Client: The target is an XRE-family transcriptional regulator from Cyanophyceae, and the binder is an antibody Fv.

Target sequence: MMSTHTLINLEQPKVGQLIRALRQEMQLTQEQFAGMVGVVFTTVNRWEKGHANPSPMALKIIAMKLDELGEKGRDLREKYDS

Starting design: VH: QVQLQESGPGLVKPSETLSLTCTVSGFSISNLPWHWVRQAPGKGLEWLGVIIYNGLTDYNTPFTSRLTISVDTSKNQFSLKLSSVTAADTAVYYCARLHLDDTSHWGQGTLVTVSS VL: EIVLTQSPDFQSVTPKEKVTITCRASQSVSSNLHWYQQKPDQSPKLLIKHASTLQSGIPSRFSGSGSGTDFTLTINSLEAEDAATYYCQQLYDAPLTFGQGTKLEIK

Modelled complex:
Amino acid sequence: MMSTHTLINLEQPKVGQLIRALRQEMQLTQEQFAGMVGVVFTTVNRWEKGHANPSPMALKIIAMKLDELGEKGRDLREKYDS
Amino acid sequence: QVQLQESGPGLVKPSETLSLTCTVSGFSISNLPWHWVRQAPGKGLEWLGVIIYNGLTDYNTPFTSRLTISVDTSKNQFSLKLSSVTAADTAVYYCARLHLDDTSHWGQGTLVTVSS
Amino acid sequence: EIVLTQSPDFQSVTPKEKVTITCRASQSVSSNLHWYQQKPDQSPKLLIKHASTLQSGIPSRFSGSGSGTDFTLTINSLEAEDAATYYCQQLYDAPLTFGQGTKLEIK
């Protein structure tokens, strides 16, 4: 059962900043993070630089990971998705 | 080189649980999204859900009460269980790696018939 | 849920002819759309990824175009081996959905 709040309304530059913060919390490279989401490395790089927006499907996968991090995920979400 | 292969019983009785396993070779299963899709005979394709790791799943709405997807990283496998099946669950079941913007990989599919 | 509607449902075609299959989404899917070929008793085979990128190993007679809601798969000069059912799939939003399919047969 997923109880994660959707990130659908989160826009750049905040969504890119959230993605970078989540990736750093997980101690992943951009390539490793891309694998987790199911996109290519350059897509994650474009997200973090604010040059592209993640699709709702990509955001759902990202939200799933934030939910699994518990309090740390909630803290990240509160910081960037107000 | 990524290869996916479904396995499991081809015949399941109504009200019982359909159980399938996907074995992945040529690639590590850990912490990556893995999907199940099915196709009823003569019908289109229907997405069932995705798993990243045990407990981190998203299921298509009609299946949320009956579907469980799980991962066994030691065997490089992920599995599907669909409870309380009816004839409407007769389909070819595919495991897949559905990549959002590049190459996707599919198993060969396995037919599961729900019949008394 | 995003509905994908393909046209036509079925077409009987002569080799060497150009075939055009359309896929219309009920809402924008940006370019997050793949095209598959499926032959009887086989899994779907990826032809076109991300609306317009030809998958490695797929003959250049296949091409894809479009973005947003309207997408097209083109087979420029049909070969006998192209008889199959073709599906579009959106990967933009969950649940991931497929078009109803377009069956091509050889006359």

Where is the site?

Consultant: It covers helices and loops in two stretches of the target, Gly35 to Thr43 and Ser55 to Glu68. Numbering is sequential along each chain, not by an antibody scheme. All structures and binding outcomes here are computed, not measured. Each mutant is compared with the parent, the best design so far.

Client: VH Tyr53 hydrogen-bonds to target Lys65 and touches Glu68. VH Leu100 makes a backbone hydrogen bond with target Gly38 and nestles against it, Val39, Met57 and Ala58. True or false: VH Y53R with L100V boosts predicted affinity.

Consultant: False; it drops sharply. No reliable pose emerges, so contacts cannot show which edit is responsible.

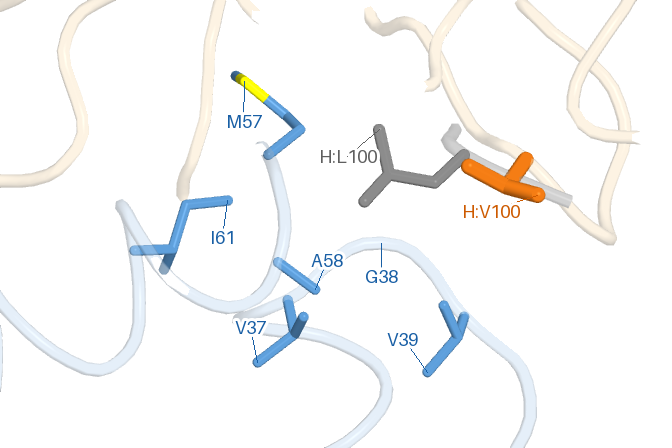
VH L100V near target Val39, Met57 and Ala58, with the old side chain gray, the new one orange and target residues blue. Here and below, any dashes link polar atoms that lie close in one sampled model; the text follows the consensus of the predictions, so the two can differ.

Client: VH Ile52 grazes target Met36, Ile61 and Met64, and VL Asp93 rests on target Pro56. Is VH I52K with VL D93L a help, a hindrance or neither?

Consultant: A large predicted hindrance, with no dependable pose. A charge beside that hydrophobic patch may be costly, but neither edit is isolated.

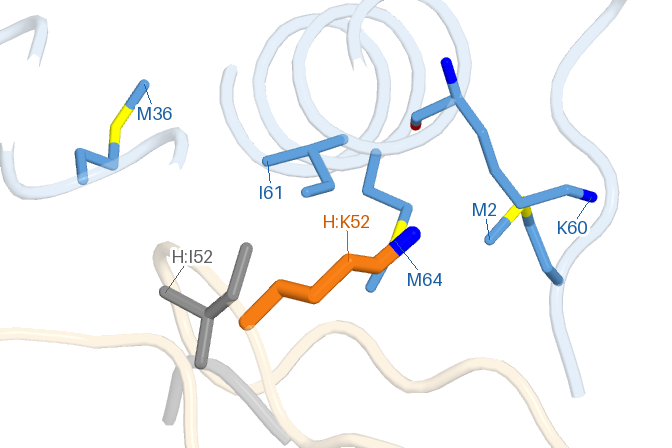
VH I52K, overlaid on the parent's pose, near target Met36, Ile61 and Met64.

Client: VH Leu32 touches target Gly35. Does VH L32T, with L100W beside target Val39 and Met57, bind less or more avidly?

Consultant: Far less avidly, by prediction. The pose is uncertain; tryptophan may be too bulky for leucine's place.

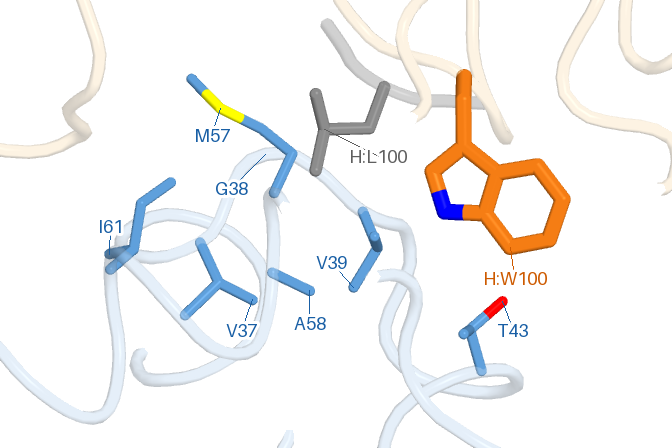
VH L100W near target Gly38, Val39 and Met57.

Client: VH Asp58 forms a salt bridge with target Lys60. VL Tyr92 lies against target Ser55 and Pro56 and bonds backbone to backbone with Met57. Tell me whether VH D58H with VL Y92S affects binding.

Consultant: It seems to: predicted binding weakens. VH His58 has no steady contact, and VL Ser92 keeps only the backbone bond. Packing shifts elsewhere too, but losing the bridge and the ring probably matters.

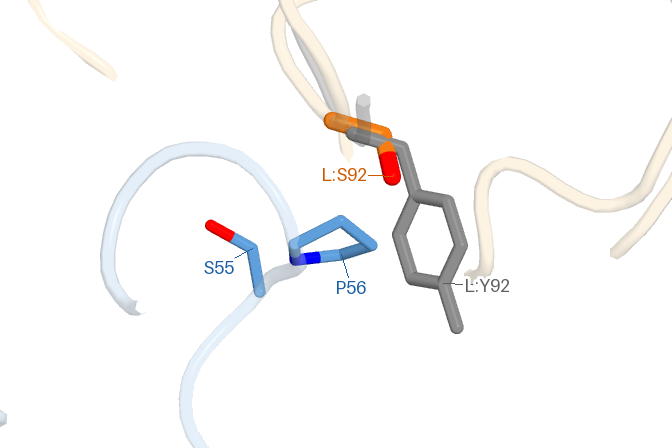
VL Y92S beside target Ser55 and Pro56.

Client: VL Asp93 touches target Pro56, and VL Ala94 touches target Lys60. True or false: VL D93N with A94D raises predicted affinity.

Consultant: True, it rises, and this mutant becomes the parent. VL Asn93 stays on Pro56, while VL Asp94 meets target Met57 and forms a salt bridge with Lys60. VH Ile52 also settles against target Ile61 and Met64. The acid probably suits its new place beside the lysine, though either edit could contribute.

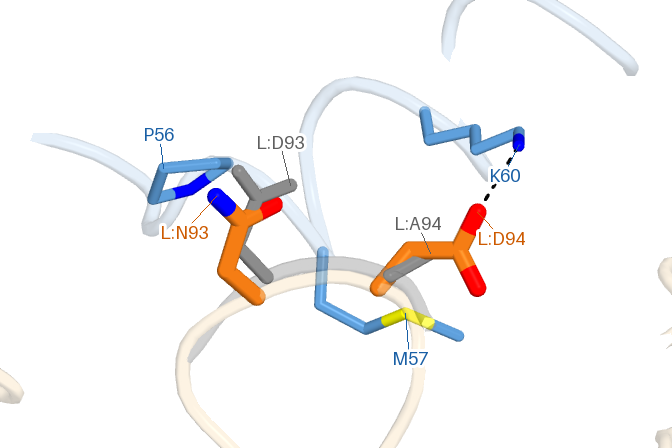
VL A94D and D93N with target Pro56, Met57 and Lys60.

Client: VH Leu32 still touches target Gly35, and VH Leu100 sits against target Val39, Met57 and Ala58. What is your verdict on VH L32M with L100M?

Consultant: A predicted hindrance. Both methionines keep the leucines' partners, so the contacts do not explain the loss.

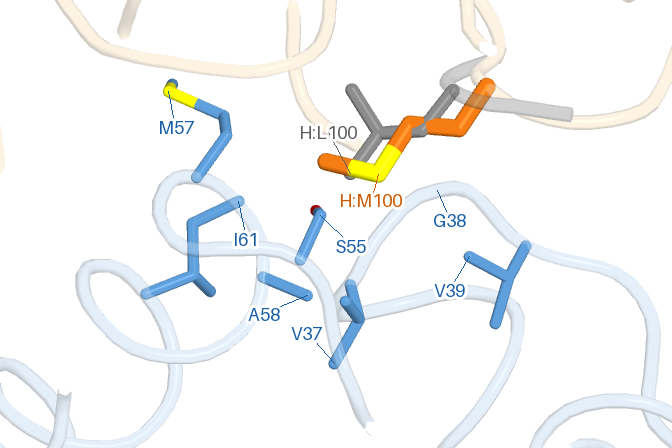
VH L100M near target Val39, Met57 and Ala58.

Client: VL Leu91 brushes target Ser55 and Met57, while VL Tyr92 covers Ser55 and Pro56. Does VL L91Y with Y92N bind less or more avidly than the parent?

Consultant: Much less avidly in the prediction, without a trustworthy pose. Crowding at VL 91 or losing the ring at 92 could be responsible.

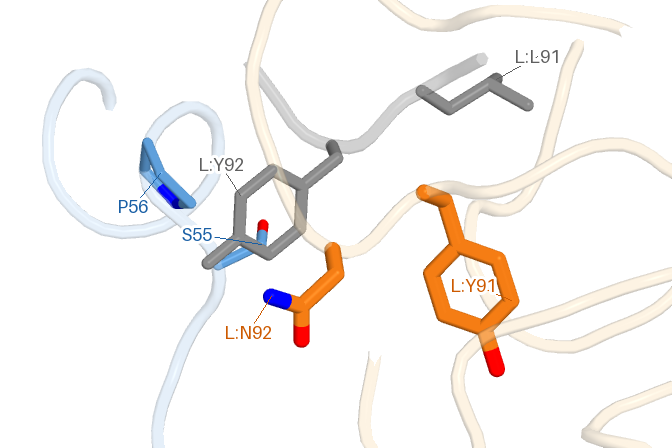
VL Y92N and L91Y beside target Ser55 and Pro56.

Client: VH Leu32 contacts target Gly35, and VH Tyr53 leans on target Lys65 and Glu68. Do VH L32D and Y53S affect binding?

Consultant: They seem to: predicted binding improves, and both carry forward. VH Asp32 only skims target Gly35 and Met36, and VH Ser53 has no lasting contact, so the contacts leave the gain unexplained. Attraction between the new acid and Lys65 is one possibility.

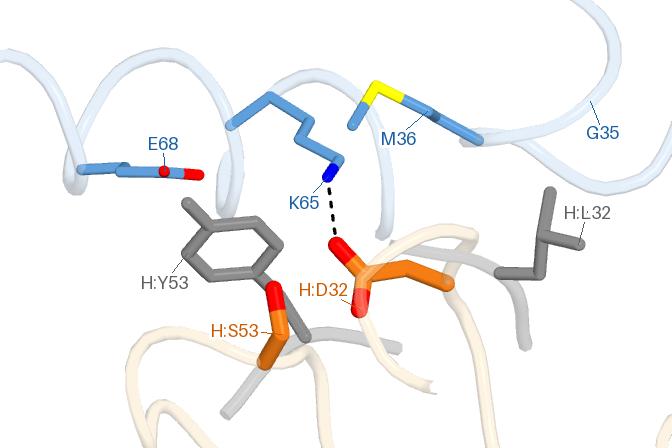
VH L32D and Y53S with target Gly35, Met36, Lys65 and Glu68.

Client: VH His99 touches target Gly38. VH Asp101 touches target Val39 and hydrogen-bonds to Thr43 and the Val40 backbone. True or false: VH H99N with D101E boosts predicted affinity.

Consultant: False; it falls steeply. Losing histidine's ring against the target loop may matter, but without a settled pose that is conjecture.

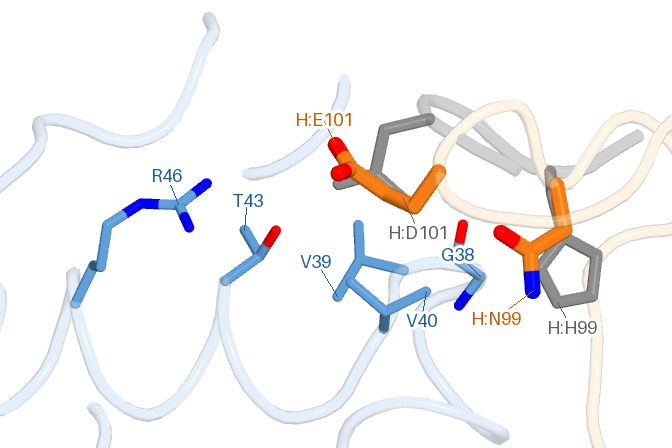
VH D101E and H99N near target Gly38, Val39, Val40 and Thr43.

Client: VH Ser30 scarcely reaches target Met36, and VH Leu56 rests on target Met64. Does VH S30W with L56Y help or hinder?

Consultant: It hinders predicted binding greatly. VH Tyr56 adds target Ile61, but VH Trp30 finds no steady partner and VH Leu100 loses target Met57. The extra bulk may shift how the binder sits.

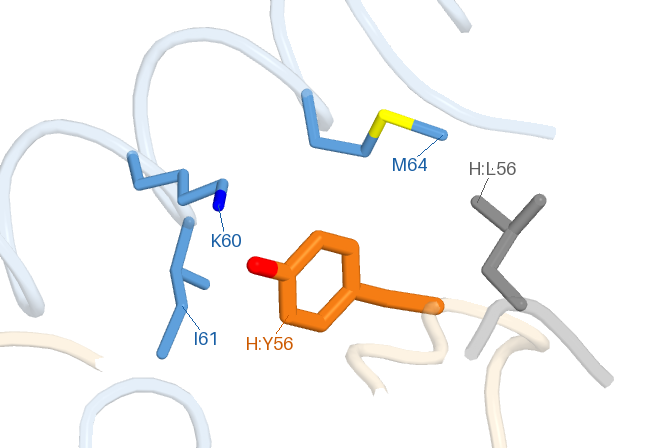
VH L56Y near target Lys60, Ile61 and Met64, with the parent overlaid on the mutant's pose.

Client: VH Asp101 bonds to target Val40 and Thr43, while VL Gln55 has no regular target contact. Is VH D101E with VL Q55L less or more avid?

Consultant: Less avid, as modelled. VH Glu101 keeps both bonds and adds packing against Thr43, and VL Leu55 stays unengaged. Those contacts offer no clear cause.

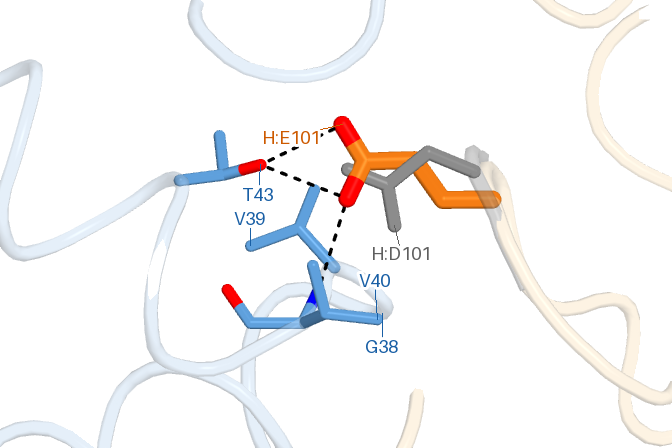
VH D101E with target Val39, Val40 and Thr43.

Client: VH Leu100 fits against target Val39, Met57 and Ala58, and VL Leu91 grazes target Ser55 and Met57. Tell me whether VH L100I with VL L91D affects binding.

Consultant: It seems to: predicted binding weakens greatly, and the pose is unresolved. Isoleucine's branching may fit poorly, or an acid may be unwelcome beside Met57.

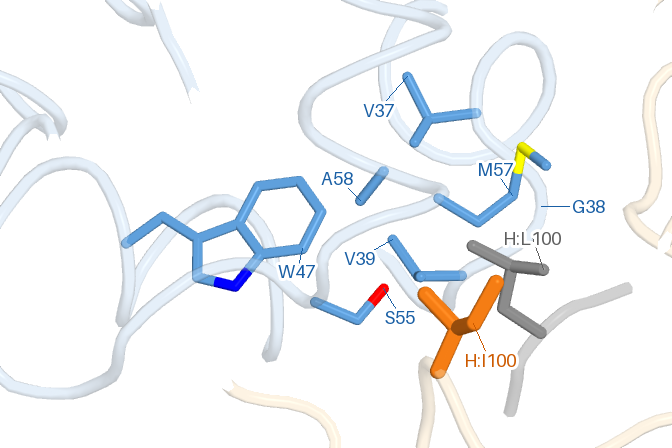
VH L100I near target Val39, Met57 and Ala58.

Client: Take that same VH Leu100, plus VH Asp101 with its bonds to target Val40 and Thr43. True or false: VH L100A with D101E raises predicted affinity.

Consultant: False; it goes down. VH Glu101 retains the bonds, but VH Ala100 keeps only its backbone bond to target Gly38. A methyl group is probably too small to fill leucine's hydrophobic space.

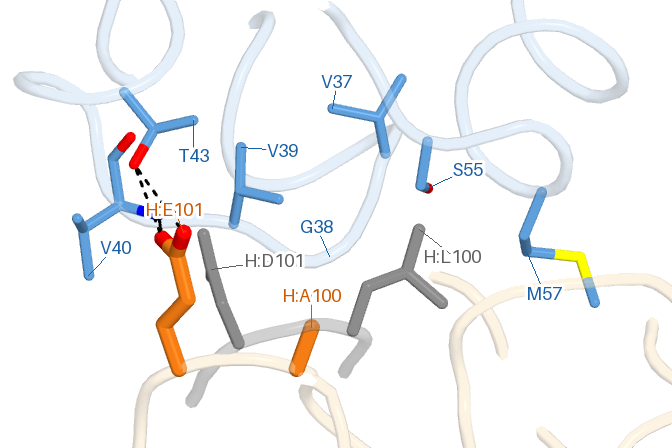
VH D101E and L100A near target Gly38, Val39, Thr43 and Met57.

Client: VL Asn32 just reaches target Ser55. What is your verdict on VL N32Y with VH D101E, again replacing the aspartate bonded to target Val40 and Thr43?

Consultant: A predicted help, and both edits join the parent. VL Tyr32 lies against Ser55, while VH Glu101 keeps its bonds and contacts target Val39, Val40 and Thr43. Since D101E also appears in losing mutants, the ring's added reach is a plausible reason, though neither edit is tested alone.

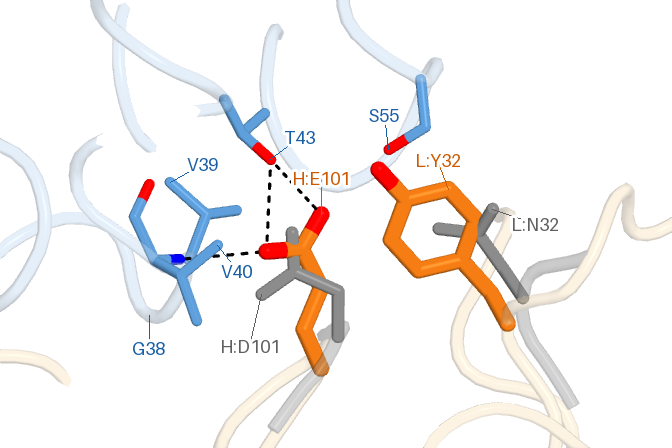
VH D101E and VL N32Y with target Val40, Thr43 and Ser55.

Client: VL Tyr92 covers target Ser55 and Pro56, and VL Asn93 also touches Pro56. Does VL Y92V with N93M bind less or more avidly?

Consultant: Far less avidly, by prediction. VL Met93 still touches Pro56, but VL Val92 retains only the backbone bond to target Met57. The missing ring is the likely cost.

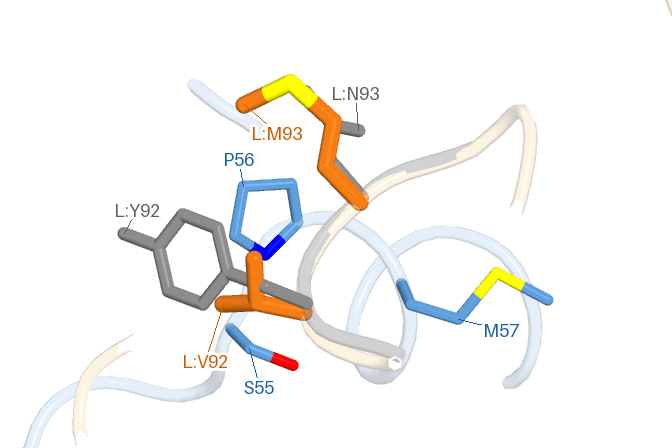
VL Y92V and N93M with target Ser55, Pro56 and Met57.

Client: VL Asp94 pairs with target Lys60, and VL Tyr92 still covers target Ser55 and Pro56. Does VL Y92V with D94E affect binding?

Consultant: It seems to: predicted binding weakens sharply. VL Glu94 keeps the salt bridge and adds packing on target Met57 and Lys60, while VL Val92 loses Ser55 and Pro56. That shared loss again suggests the tyrosine matters.

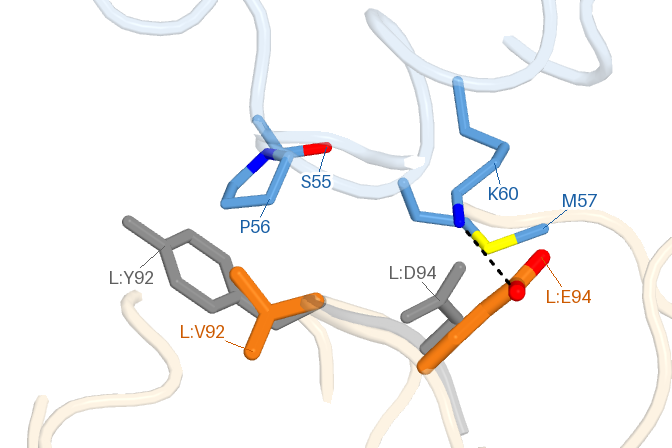
VL Y92V and D94E with target Ser55, Pro56, Met57 and Lys60.

Client: Which design is best overall?

Consultant: The one carrying VH L32D, Y53S and D101E with VL N32Y, D93N and A94D. It is predicted to bind far better than the start, and its interface is modelled with confidence.

Final design: VH: QVQLQESGPGLVKPSETLSLTCTVSGFSISNDPWHWVRQAPGKGLEWLGVIISNGLTDYNTPFTSRLTISVDTSKNQFSLKLSSVTAADTAVYYCARLHLEDTSHWGQGTLVTVSS VL: EIVLTQSPDFQSVTPKEKVTITCRASQSVSSYLHWYQQKPDQSPKLLIKHASTLQSGIPSRFSGSGSGTDFTLTINSLEAEDAATYYCQQLYNDPLTFGQGTKLEIK

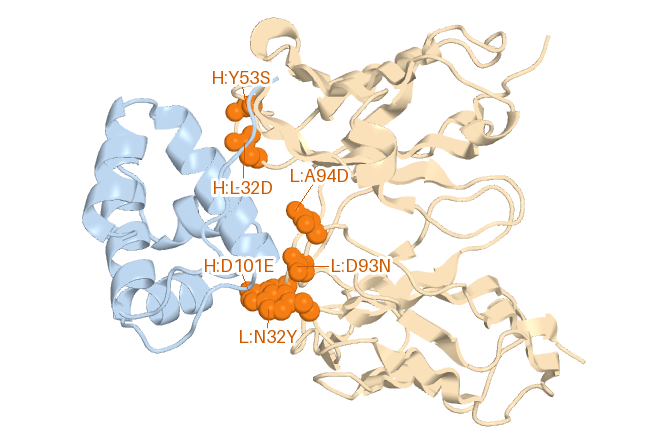
The whole final complex, with the target pale blue, the binder pale orange and side chains that differ from the start as orange spheres.

Client: What does this target want from a binder?

Consultant: At the centre, the predictions favor leucine at VH 100, bonded to the target's Gly38 backbone and fitted against Val39, Met57 and Ala58. Beside it, VH His99 also bonds to Gly38, and an acid at VH 101 bonds to target Val40 and Thr43.

They favor tyrosines at VL 32 and 92 over the target's Ser55 and Pro56 patch, VL Leu96 on target Met57, and aliphatic VH Ile52 and Leu56 on target Met64. Acids suit the target's lysines: VL Asp94 and VH Asp58 meet Lys60, and VH Asp32 bridges to Lys65 in the final model, despite the like charge of Glu68 nearby.

The predictions disfavor replacing VH Leu100 or VL Tyr92, even when their backbone bonds survive. More tentatively, avoid charges at VH 52 or VL 91, and large rings at VH 30 and 56 together. Every mutant carries two edits, so each single-position preference remains an inference.